# Redesigning a minibinder for pyroglutamyl-peptidase I

The target is pyroglutamyl-peptidase I from Enterobacterales.

Target sequence: MSVVLVTGIELFDGESLNPSWEVARRLDGEQVDGATLVARQLPCVIGRVNPALFQMLTALRSSLVLCLGQAGGRVDITLERVAINIVDARIPDNAGQQPVDEPIFPQRPAGYFSTLPIKAMVRALRRQGIPASVSQTAGTCNCNAIFYGLCHYIASRQPPCAADLSIYPICRRWRRRIPVRPVWRWRPNLTP

Starting binder: MEEIFRLLIRIVLRVIRKLLRYAGGDDDEEEEEEEEEEVERNRRLFRRADDLDLQIQAGYVPPR

Every structure and binding outcome here is computed rather than measured.

## Variant 1

Problem: Binder E31 grazes target R127, V39 meets target Q128, and L54 contacts target S20 and I77. What does E31->Q/V39->A/L54->F do?

Solution: The ranking barely moves, so the starting binder remains the current lead. F54 reaches target P19, V23 and L68 but loses backbone hydrogen bonds to D76 and T78, possibly an even trade.

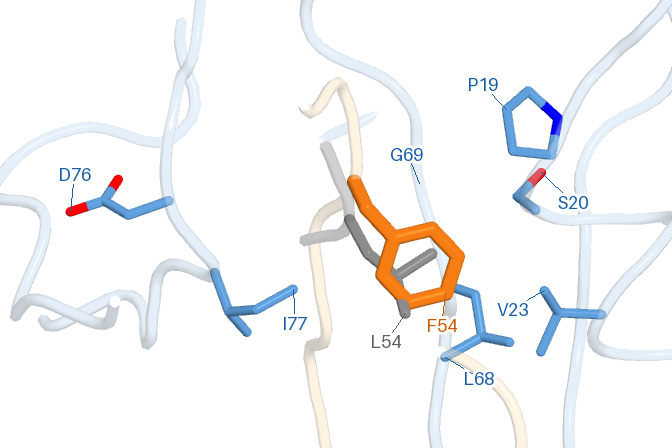
L54->F, old side chain gray and new orange, with target residues including P19, V23 and I77 in blue. Here and below, any dashes link polar atoms that lie close in one sampled model; the text counts only contacts that most of the models share.

## Variant 2

Problem: In the binder, L20 nestles among target V4, V32, A35 and L64, Y22 touches target P117, and E30 has no steady partner. How does L20->G/Y22->E/E30->Q fare?

Solution: It ranks far lower, with no reliable binding pose. Stripping two large, mostly nonpolar side chains from the first helix probably removes important packing.

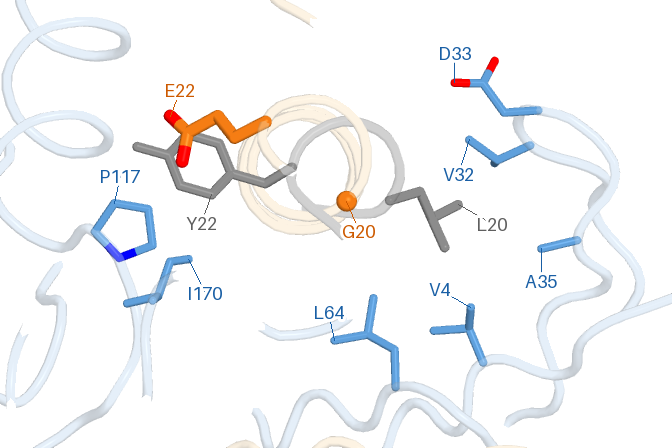
L20->G/Y22->E overlaid on the earlier pose, near target V4, V32, L64 and P117.

## Variant 3

Problem: Binder strand residues I56, Q57 and G59 pair with the backbones of target T78, C67 and V65. What follows from I56->E/Q57->M/G59->K?

Solution: Predicted affinity decreases. The binder docks differently, and all three positions lose steady contact. Charge may be unwelcome where I56 lay against target L66, L68, I77 and L79.

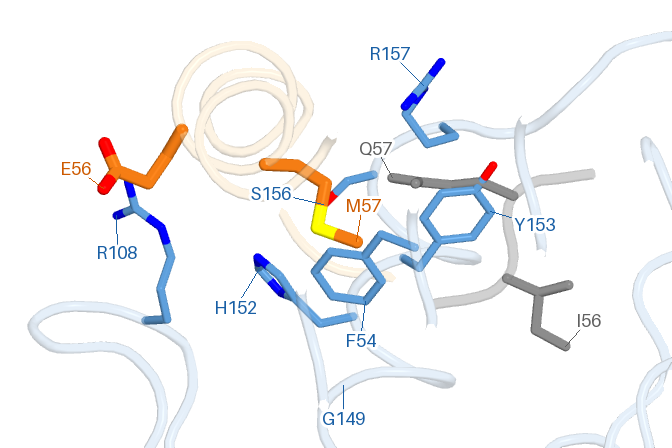
I56->E/Q57->M with the old binder overlaid on the new pose, near target F54, H152 and Y153.

## Variant 4

Problem: Binder Q57 lies against target E80 and F147, while V61, just past the strand, touches target S63. What about Q57->V/V61->I?

Solution: Predicted affinity increases, making this the current lead. V57 keeps both packing partners, and I61 adds target L57, S62, V65, Y153 and I154. Filling that largely hydrophobic patch plausibly helps, though neither replacement is tested alone.

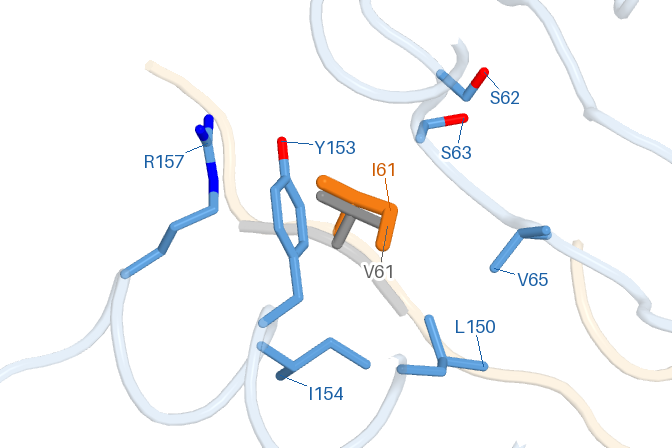
V61->I beside target V65, Y153 and I154.

## Variant 5

Problem: Along the binder strand, D53 hydrogen-bonds to target A71 and G72, L54 touches target L68 and I77, and Y60 meets target L64 and L116. Does D53->N/L54->F/Y60->L change the ranking?

Solution: Hardly, and the current lead stays. N53 remains beside target A71 and G72, L60 keeps its partners, and F54 again exchanges backbone bonds for packing.

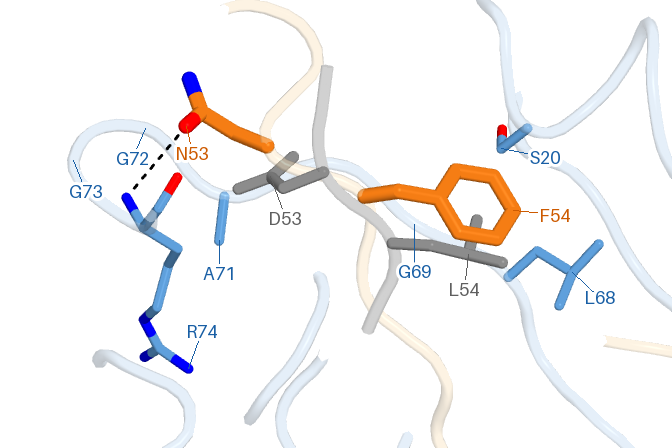
D53->N/L54->F near target L68, A71 and G72.

## Variant 6

Problem: On the binder's first helix, F5 contacts target L17, P19, E22 and R26, and I9 contacts target V23, R26 and L27. Where does F5->I/I9->M land?

Solution: It roughly ties the current lead and is set aside. I5 touches target P19, V23 and R26, while M9 keeps the same neighbors, suggesting this surface accepts several hydrophobic shapes.

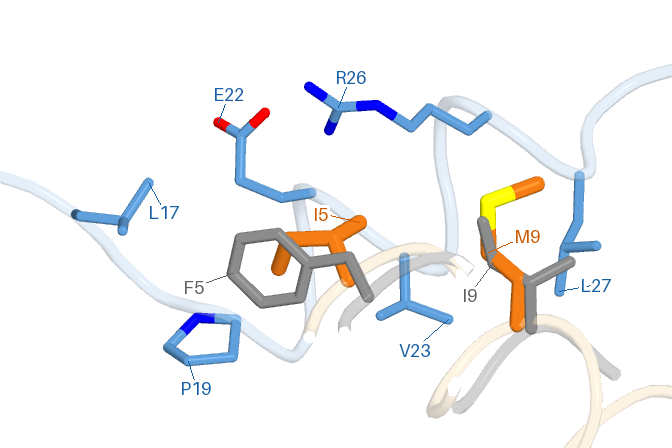
F5->I/I9->M facing target P19, V23, R26 and L27.

## Variant 7

Problem: Binder F46, on the second helix, rests on target V75, I130 and P131. In the strand, L52 touches target P19 and Q55 hydrogen-bonds to target E80. What comes of F46->E/L52->K/Q55->E?

Solution: Predicted affinity decreases sharply, and the binder cannot be placed with confidence. Likely liabilities are E46 facing a hydrophobic patch and E55 repelling target E80.

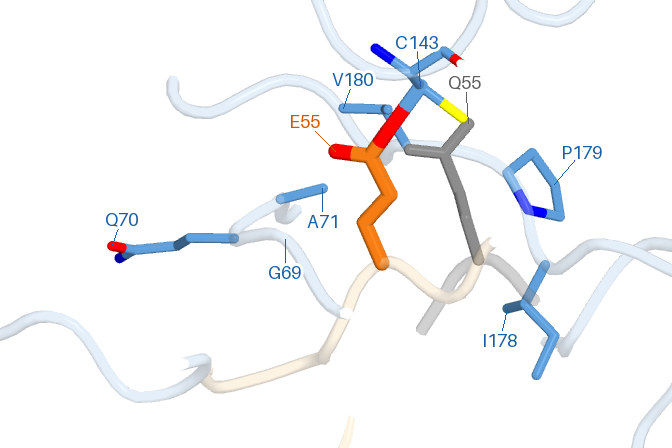
Q55->E near target G69, Q70, A71 and C143.

## Variant 8

Problem: Binder R21 forms a salt bridge with target D33, V39 touches target Q128, and F46 covers the patch around target I130. How does R21->K/V39->M/F46->Q compare?

Solution: It badly underperforms in silico, yielding no trustworthy pose. Lysine preserves the positive charge, so losing the aromatic ring is a likelier, though unproven, cause.

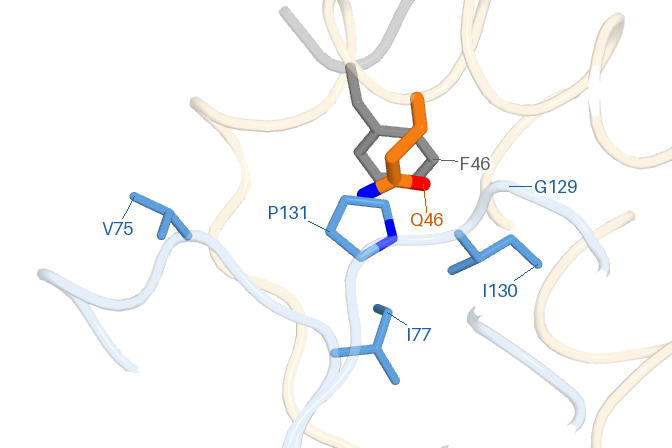
F46->Q beside target V75, I130 and P131.

## Variant 9

Problem: Binder L20 occupies the pocket around target V4 and V32, and loop residue E31 brushes target R127. What happens with L20->V/E31->F?

Solution: The variant ranks far lower. Neither new residue holds a steady contact. Valine, shorter and less suited to helices, may be unable to fill the pocket.

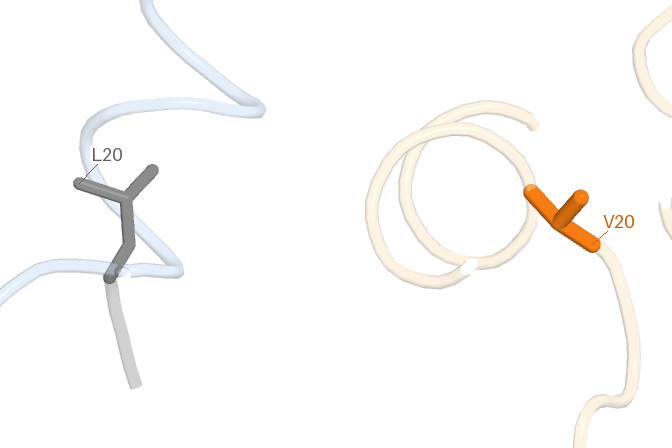
L20->V with the old binder overlaid on the new pose and no target residue near enough to draw.

## Variant 10

Problem: Binder R14 skims target Q128, Q55 hydrogen-bonds to target E80, and V57 contacts target E80 and F147. What is the effect of R14->L/Q55->R/V57->M?

Solution: The trio is predicted to stabilize the complex and becomes the current lead. R55 forms a salt bridge with target E80, despite nearby R74. M57 extends its packing to target C67, L68 and C143, while L14 makes only light contact. Charge pairing and fuller packing may both contribute.

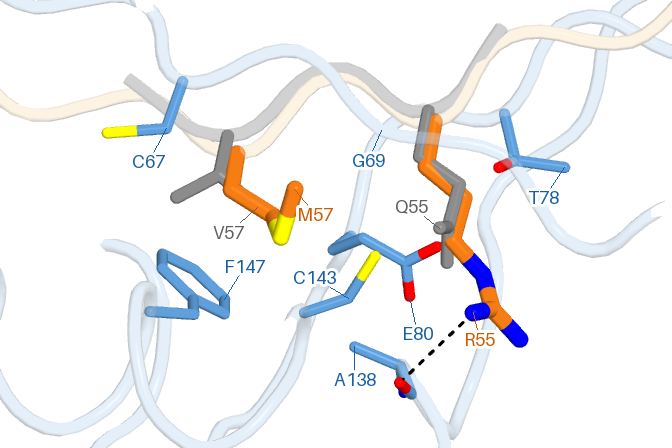
Q55->R/V57->M among target E80, A138, C143 and F147.

## Variant 11

Problem: Binder F5 sits by target P19, K18 touches target M121 near positively charged R127, and E34 grazes that same arginine. How does F5->I/K18->R/E34->V perform?

Solution: It ranks higher and takes over as the current lead. I5 gains target V23, R18 brushes target A120 and A124, and V34 skims target R127 and Q128. These small shifts don't clearly explain the gain, especially as F5->I accompanied a tie in variant 6.

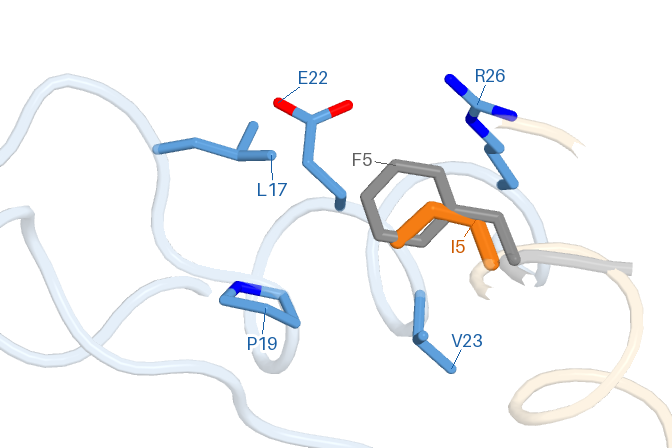
F5->I near target P19, V23 and R26.

## Variant 12

Problem: Binder L20 contacts target V4, V32, A35 and L64, and F46 contacts target V75, I77, I130 and P131. What does L20->I/F46->L bring?

Solution: Predicted affinity decreases steeply. I20 exchanges target A35 for D33, and L46 loses target V75 and I77. Both remain hydrophobic, so shape probably matters at one or both sites.

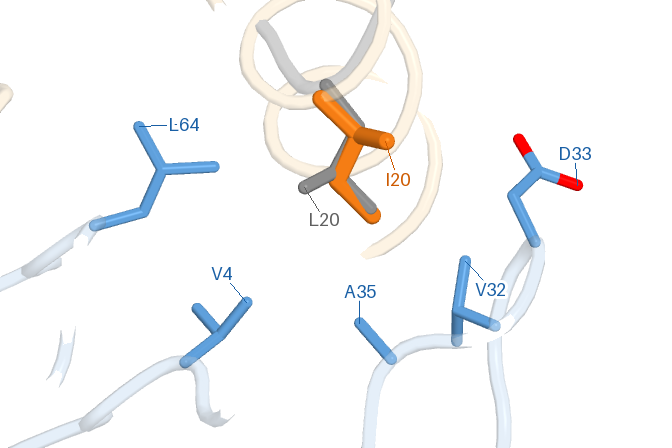
L20->I among target V4, V32, A35 and L64.

## Variant 13

Problem: Binder L13 leans on target L27, and L54 on target L68. Where does L13->R/L54->F rank?

Solution: It ranks lower, although R13 forms a salt bridge with target E30 and F54 packs broadly. Since F54 appeared in two ties, the lost hydrophobic contact at position 13 may be responsible.

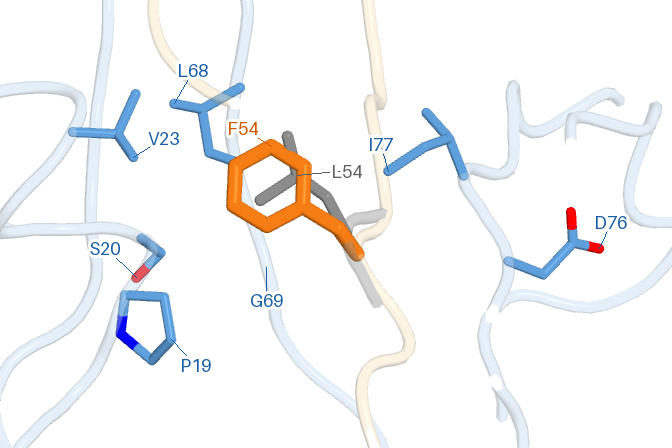
L54->F near target P19, S20, V23 and L68.

## Variant 14

Problem: Binder I9 touches target V23, R26 and L27, while binder L54 and A58 meet target L68 and L66, respectively. How does I9->M/L54->F/A58->V do?

Solution: It is predicted to destabilize the complex greatly. M9 keeps its partners, F54 packs more widely, and V58 adds target L116. The other two replacements were tolerated earlier, so crowding at 58 is plausible, though the contacts don't show it.

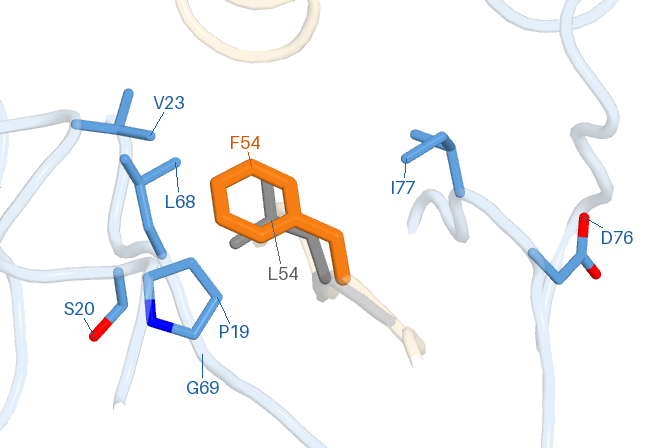
L54->F beside target V23, L68 and I77.

## Variant 15

Problem: Binder I16 sits against target V4, L37 and L66, E33 brushes target Q128, and P63's backbone hydrogen-bonds to target R157. What results from I16->L/E33->Q/P63->R?

Solution: The ranking falls far, with no dependable pose. Leucine may fit the pocket poorly, or R63 may repel target R157.

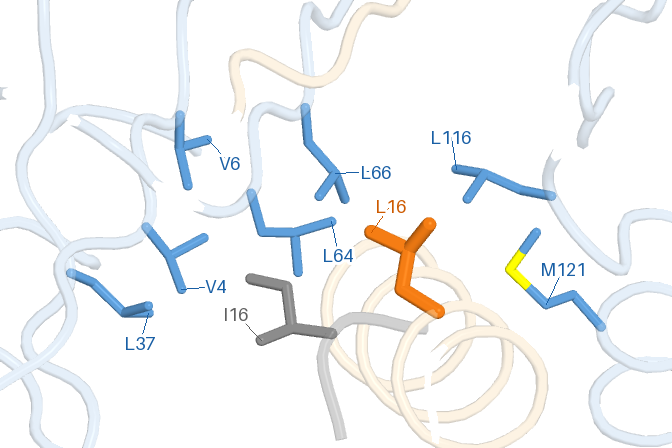
I16->L overlaid on the earlier pose, near target V4, L37 and L66.

## Variant 16

Problem: Binder L52 makes backbone hydrogen bonds with target R74 and D76, as L54 does with target D76 and T78. What does L52->R/L54->F do?

Solution: It strongly underperforms in silico. R52 only grazes the target, and of those bonds just the one to T78 survives. Repulsion from target R74 may help loosen the strand.

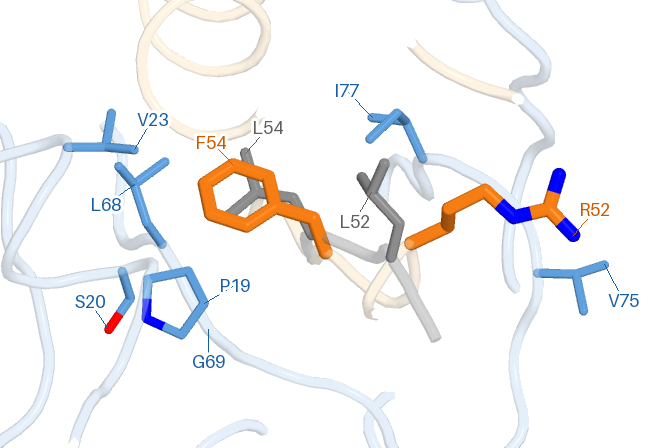
L52->R/L54->F near target P19, V23, V75 and I77.

## What the predictions favor

Variant 11 is the overall best, ranking far above the start with a confidently predicted interface. It carries F5->I/R14->L/K18->R/E34->V/Q55->R/Q57->M/V61->I.

Final binder: MEEIIRLLIRIVLLVIRRLLRYAGGDDDEEEEEVEEEEVERNRRLFRRADDLDLRIMAGYIPPR

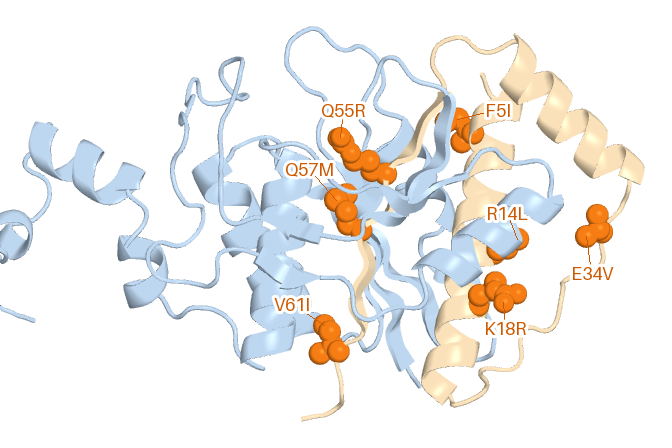
The final complex, target pale blue and binder pale orange, with side chains changed from the start as orange spheres.

The predictions favor a hydrophobic face on the binder's first helix, including positions 5, 9, 12, 13, 16, 19 and 20. Positions 5 and 9 accept different shapes, whereas every variant replacing L20 ranks far lower. The same holds for aromatic F46 on the second helix, although neither is ever replaced alone.

They also favor a binder strand at 52–60 that pairs with the target's backbone. The best design places arginine at 55 beside target E80, methionine at 57 against target F147, and isoleucine at 61 near target Y153 and I154.

The models argue against charge at binder positions 13, 46, 52 and 56, an acid at 55, and possibly extra bulk at 58. Phenylalanine at 54 adds packing yet never appears in a higher-ranked variant, so more contact alone does not ensure greater predicted affinity.